# Minibinder variants against bacterial NADH-quinone oxidoreductase subunit E

Target, NADH-quinone oxidoreductase subunit E: MLSQEALVEIDSEVAKYPEGQERAALLAALHIAQNECGWISVDMMTYIAGIFSLEPAKVAEVATFYTMYDLKPIGRHKISLCTNISCALRGSATITSHLQERLGIGFGETTEDGRFTLKEVECLAACGGAPAALIGTDYYENLTPQRIDEILETLD

Starting binder: SREEYRRELYEIIAMIQGIIRQLKSQRAAVQAALDAVIAAGSESADAKELKKILKFVIDSLSRQADDKRERIAIVRQMIN

Computed backbone of the complex, before any changes:
């Protein structure tokens, strides 16, 4: 279910952690799988459990707990915005309105052409740079409507 | 075992339900803050901006709870 390149990368992440620290490597494995496949299916959870010699329920616990893991298909470019109160006070509501108007979708929705999915997050480590977004694997900070428009023009 | 597997999945659902309760509690606190701002009756630009921010956060907390409910549905599918 994963390419050989992804399996090598997972093995590399596992090697970084001492015995008893498998949860950290599991987070990295789910991230690698999501980057390659776009989302994490239940079948993928079972597959990853096999790699780690874990019960599938242990993988499901991690995958369902963290909002960053997508458990249903998404568009080619996931735009994740921080929407907590700290980010809202720094202008995330304005960025949200701009994106929703520009893309014609709400949170949890995908554009008709399949290019963009708009998601929200509880702000993991990005509050100091609000308004911030994660697009794919890249963080963008201190966003303005103009800056967002520029970024969107670079994406296929 | 199958029995242990199903028990662990039910425990995951209970954990996520706890998160939903926390989100509802946070929403209620923000709603109380919004109600207090409305009751103060100020029409200043600062008061209007604060109302907008509080409404935005309330809506976000509601959507976060809905996301957690969707994740519960996925776990229930794994049980069956």

All structures and binding changes described here are computational predictions, not laboratory measurements.

## A36→K

The binder mutation A36→K is predicted to leave binding about the same. Neither side chain makes a steady target contact from this position in helix 1, which probably explains the indifference. The starting design remains the baseline, which changes only when a mutant improves on it.

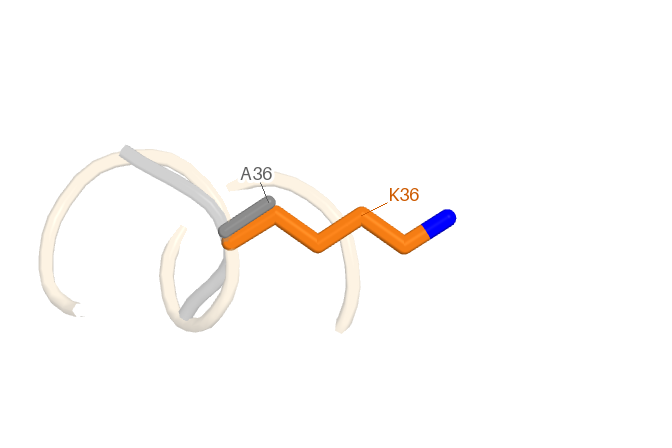
A36→K, old side chain gray and new orange, with no target residue (blue in other close-ups) near enough to draw. Throughout, dashed lines are the polar contacts of just the one model drawn; the text goes by what most predictions agree on, which may be fewer bonds.

## F56→I

F56→I is predicted to weaken binding. On binder helix 2, the phenylalanine ring lies against target T83, A88, A93 and T96, whereas isoleucine only grazes A93. The shorter, branched side chain apparently cannot fill this site. Binder I12 also loses target A60, and binder R71 its hydrogen bond to the target T64 backbone.

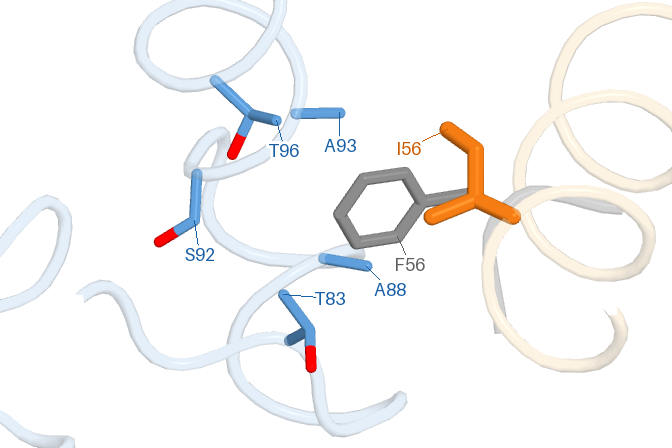
F56→I with target T83, A88, S92, A93 and T96.

## Y5→I

The Y5→I mutant is a far poorer predicted binder. Tyrosine, near the start of helix 1, rests on target A57. With isoleucine the binder cannot be placed reliably, so contacts do not explain the size of the loss.

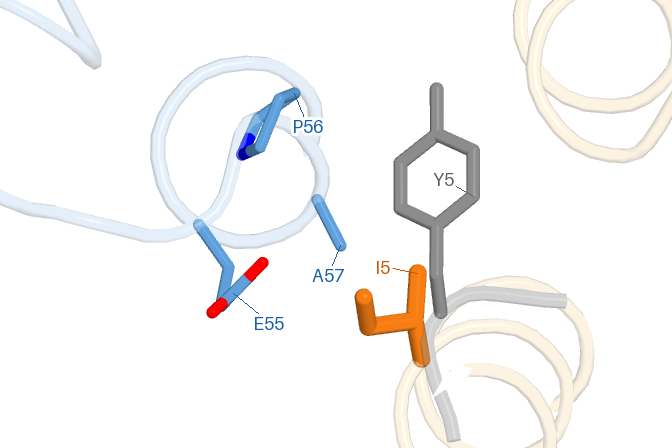
Y5→I with target E55, P56 and A57.

## M78→R

M78→R is predicted to diminish binding sharply. Methionine at the end of helix 2 nestles against target V42 and A60, and the mutant has no dependable bound arrangement. A charged group is probably costly to bury against these nonpolar residues.

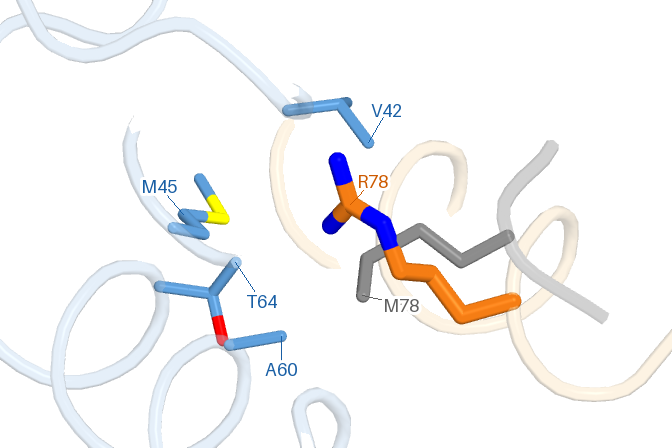
M78→R with target V42, M45, A60 and T64.

## I12→E

I12→E gives a poorer predicted binder. The helix 1 isoleucine contacts target A60 and E61, while the mutant's placement is uncertain. Glutamate may suffer both from lost nonpolar packing and from repulsion by target E61.

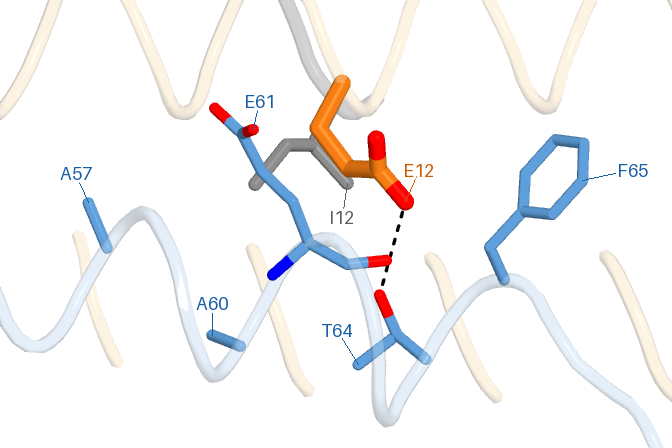
I12→E with target A57, A60, E61, T64 and F65.

## Y5→N

Y5→N is predicted to strengthen binding and enters the baseline. Where tyrosine leaned on target A57, asparagine hydrogen-bonds to that residue's backbone and lies against target E55. A small amide plausibly suits the exposed backbone near the start of a target helix.

Binder S1 gains a backbone hydrogen bond to target E55, binder E8 a salt bridge to target K58, and binder M78 a contact with target M45. Binder I19 and K68 release target F65 and T67, respectively.

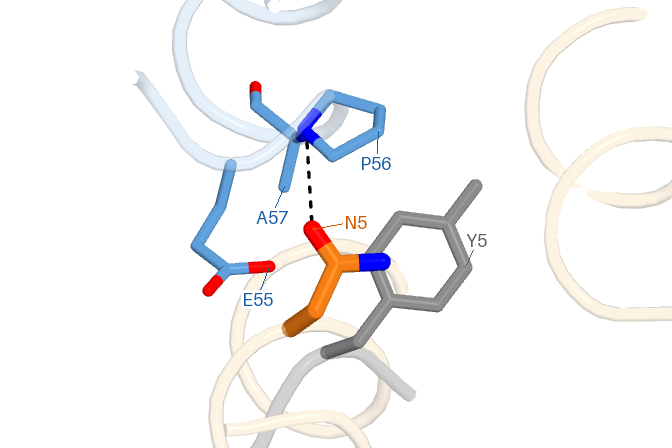
Y5→N with target E55, P56 and A57.

## R71→L

Predicted binding hardly changes with R71→L. This helix 2 arginine hydrogen-bonds to the backbone of target A63, T64, Y66 and Y69 and rests against T64 and L71. Leucine keeps only the packing with T64. The polar contacts may do little more than repay the cost of removing arginine from water. R71 stays in the baseline.

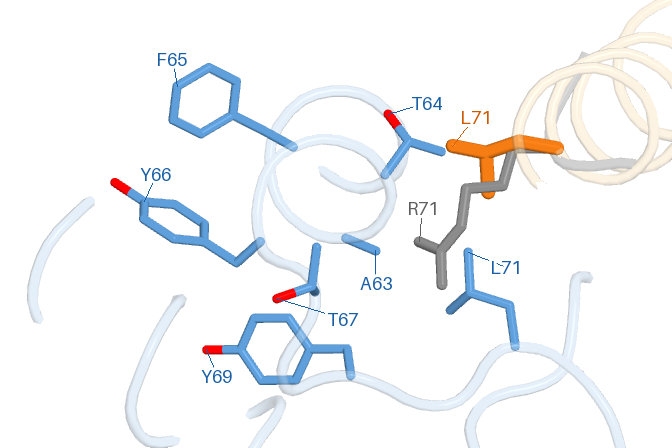
R71→L with target A63, T64, Y66, Y69 and L71.

## E70→D

E70→D is about neutral for predicted binding and is not retained. The shorter acid on helix 2 stops packing against target K72 but preserves the salt bridge, suggesting that the extra methylene contributes little.

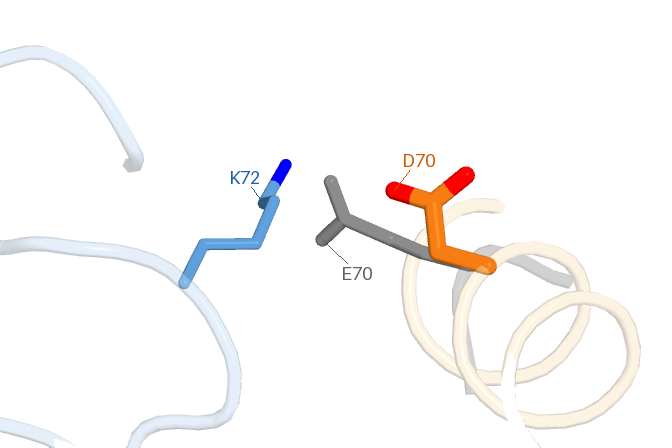
E70→D with target K72.

## M15→E/V30→T

The double mutation M15→E/V30→T is predicted to weaken binding. In helix 1, M15 only brushes target F65, and its replacement puts a negative charge near target E61. Binder position 30 has no steady target contact in either form. Repulsion is a likely cause, although neither mutation is tested alone.

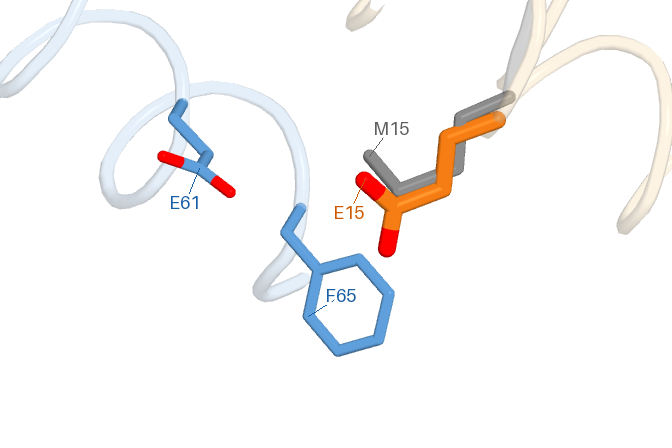
M15→E with target E61 and F65.

## R63→H

R63→H leaves predicted binding essentially unchanged. Histidine on helix 2 still meets target F107 but gives up arginine's packing and salt bridge with target E120. New hydrogen bonds, from binder K52 to target T94 and from the binder Q64 backbone to target E120, may compensate, though binder R71 now nears the like charge of target K119. The baseline keeps R63.

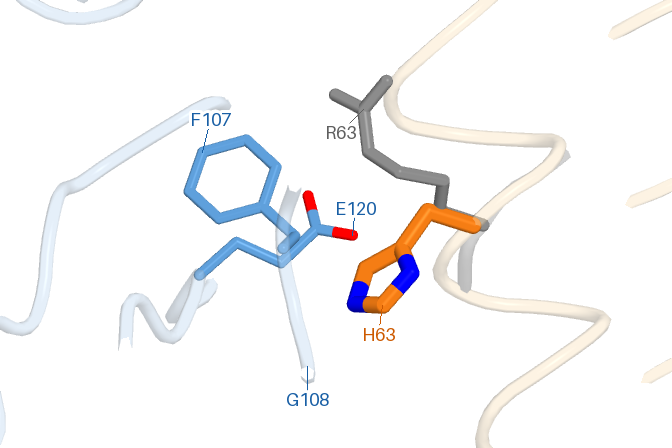
R63→H with target F107, G108 and E120.

## R71→E

The charge reversal R71→E is predicted to bind about as well as the baseline and is not adopted. Glutamate loses arginine's hydrogen bonds to the target backbone and only skims target T64 and L71, while binder Q77 gains contact with target V42. Together with the leucine mutant, this suggests that R71 matters less than its contacts imply.

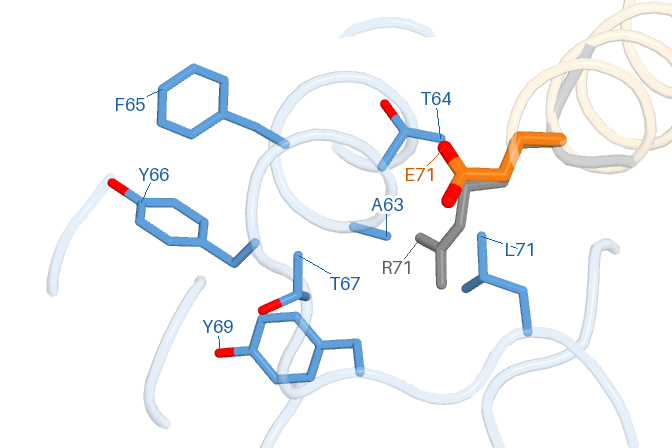
R71→E with target A63, T64, Y66, Y69 and L71.

## I16→H

I16→H is predicted to boost binding and is carried forward. Isoleucine on helix 1 scarcely reaches target T64, whereas histidine both lies against it and hydrogen-bonds to it. The polar ring appears well matched to threonine, which offers a methyl group alongside hydrogen-bonding partners.

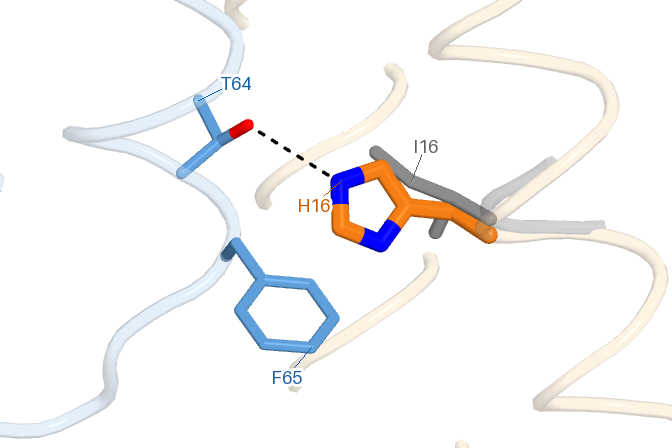
I16→H with target T64 and F65.

## N5→I/F56→Y

N5→I/F56→Y yields a much poorer predicted binder. Isoleucine still touches target E55 but cannot form asparagine's hydrogen bond to the A57 backbone. Tyrosine preserves the phenylalanine contacts and adds a hydrogen bond to target T96. Binder S1, E8 and I12 lose target E55, K58 and A60, respectively, while binder K68 gains a hydrogen bond to the target F65 backbone.

These losses and the earlier Y5→I result point toward position 5, but a cost from the tyrosine cannot be excluded.

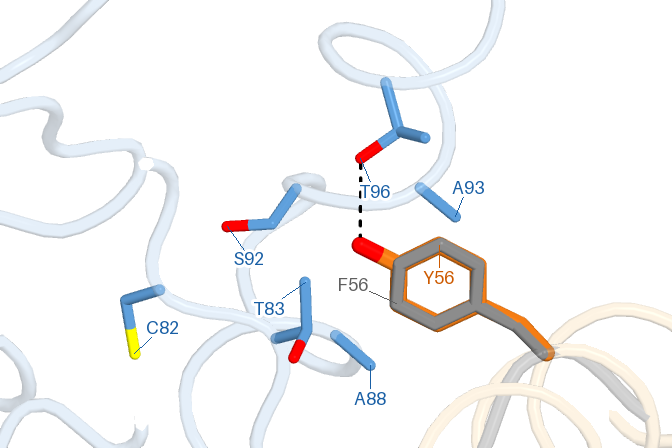
F56→Y with target T83, A88, A93 and T96.

## I12→V/K68→R

The I12→V/K68→R mutant is a better predicted binder and becomes the baseline. Valine keeps contact with target E61 but not A60. On helix 2, lysine only grazed target F65, whereas arginine hydrogen-bonds to the backbone of T64 and F65, an interaction well suited to its guanidinium group.

Binder I19 regains target F65 and binder Q64 meets target E122, while the salt bridge from binder E8 to target K58 disappears. The gain cannot be assigned to either mutation alone.

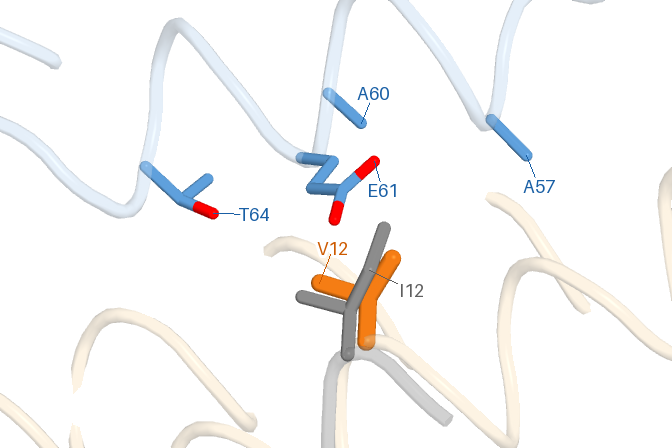
I12→V with target A57, A60, E61 and T64.

## S60→K/Q64→H

S60→K/Q64→H has little effect on predicted binding and is not kept. On helix 2, serine hydrogen-bonds to target T83 and E120. Lysine instead lies along T83, bonds to its backbone and forms a salt bridge with target E122. Histidine replaces glutamine's packing against E122 with glancing contacts to E120 and E122. Binder I53 loses target A88 and binder F56 loses target T96, so gains and losses may cancel.

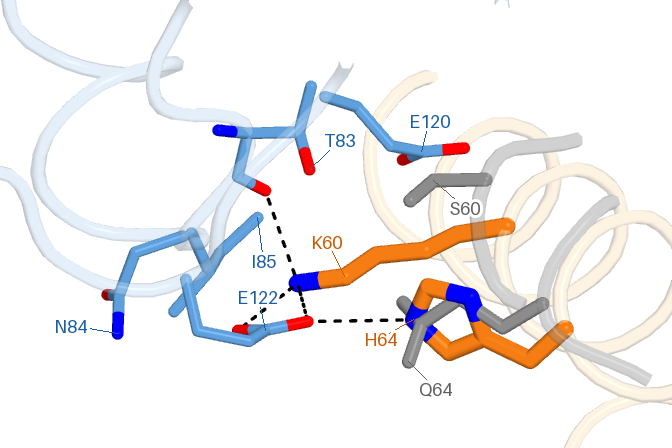
S60→K/Q64→H with target T83, N84, I85, E120 and E122.

## Q64→N

With Q64→N, predicted binding is about the same. The shorter amide trades packing against target E122 for a hydrogen bond, and binder E4 approaches the like-charged target E55. The exchange seems to offer no net benefit, and Q64 stays.

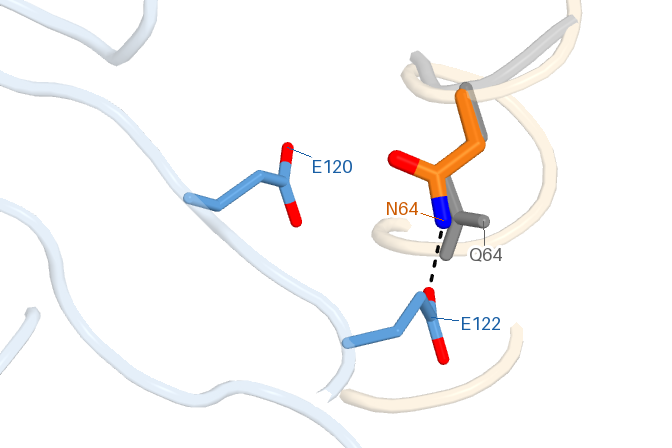
Q64→N with target E120 and E122.

## Q77→R

Q77→R is predicted neither to strengthen nor to weaken binding appreciably. Glutamine near the end of helix 2 just reaches target V42, and arginine finds no steady partner, consistent with a peripheral position. Binder Q64 loses target E122, and binder E4 nears target E55. The baseline is unchanged.

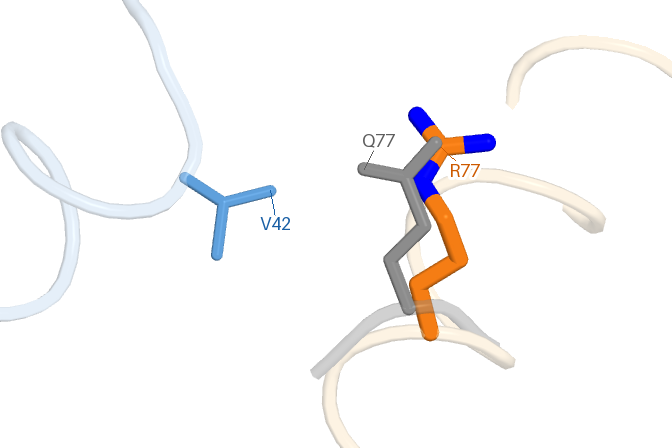
Q77→R with target V42.

## A65→I

A65→I gives a comparable predicted binder and is not retained. Neither residue at this helix 2 position holds a target contact, so the added bulk presumably has nothing to engage. Binder Q64 again leaves target E122 and binder E4 approaches target E55, without evident cost.

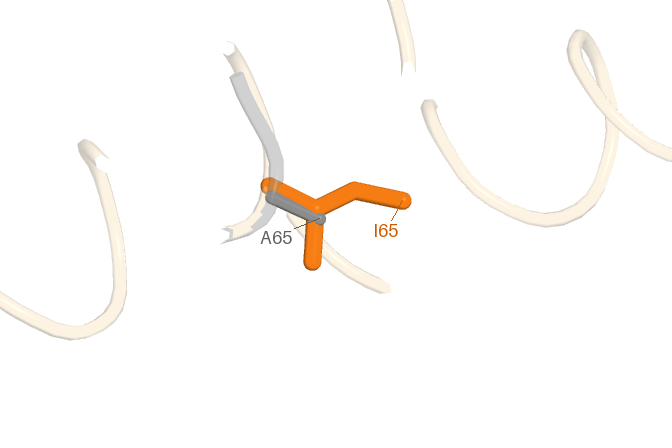
A65→I, with no target residue near enough to draw.

## Final design and target preferences

The best design carries Y5→N/I12→V/I16→H/K68→R. It is a far better predicted binder than the start, and its interface is modelled with confidence.

Final binder: SREENRRELYEVIAMHQGIIRQLKSQRAAVQAALDAVIAAGSESADAKELKKILKFVIDSLSRQADDRRERIAIVRQMIN

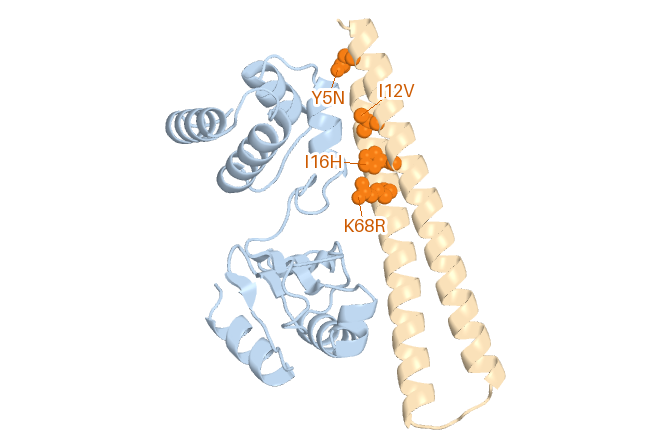
The final complex, with the target pale blue, the binder pale orange and side chains that differ from the start as orange spheres.

On binder helix 1, the predictions favor asparagine at position 5 to bond with the target A57 backbone, and histidine at 16 to pair with target T64. Position 12 suits a nonpolar side chain. Valine there is favored in combination with arginine at 68, which reaches the backbone of target T64 and F65.

On helix 2, they favor phenylalanine at 56 against target T83, A88, A93 and T96, and methionine at 78 against target V42 and A60. Binder L9, I19, I53, V57 and I74 supply further nonpolar packing but are untested. Binder positions 63, 64, 70 and 71 tolerate the substitutions tried despite contacting the target, and changes at 36, 65 and 77 bring no predicted gain.

The predictions argue against isoleucine at binder position 5 or 56, arginine at 78, and acidic residues near target E61, at binder position 12 and probably 15.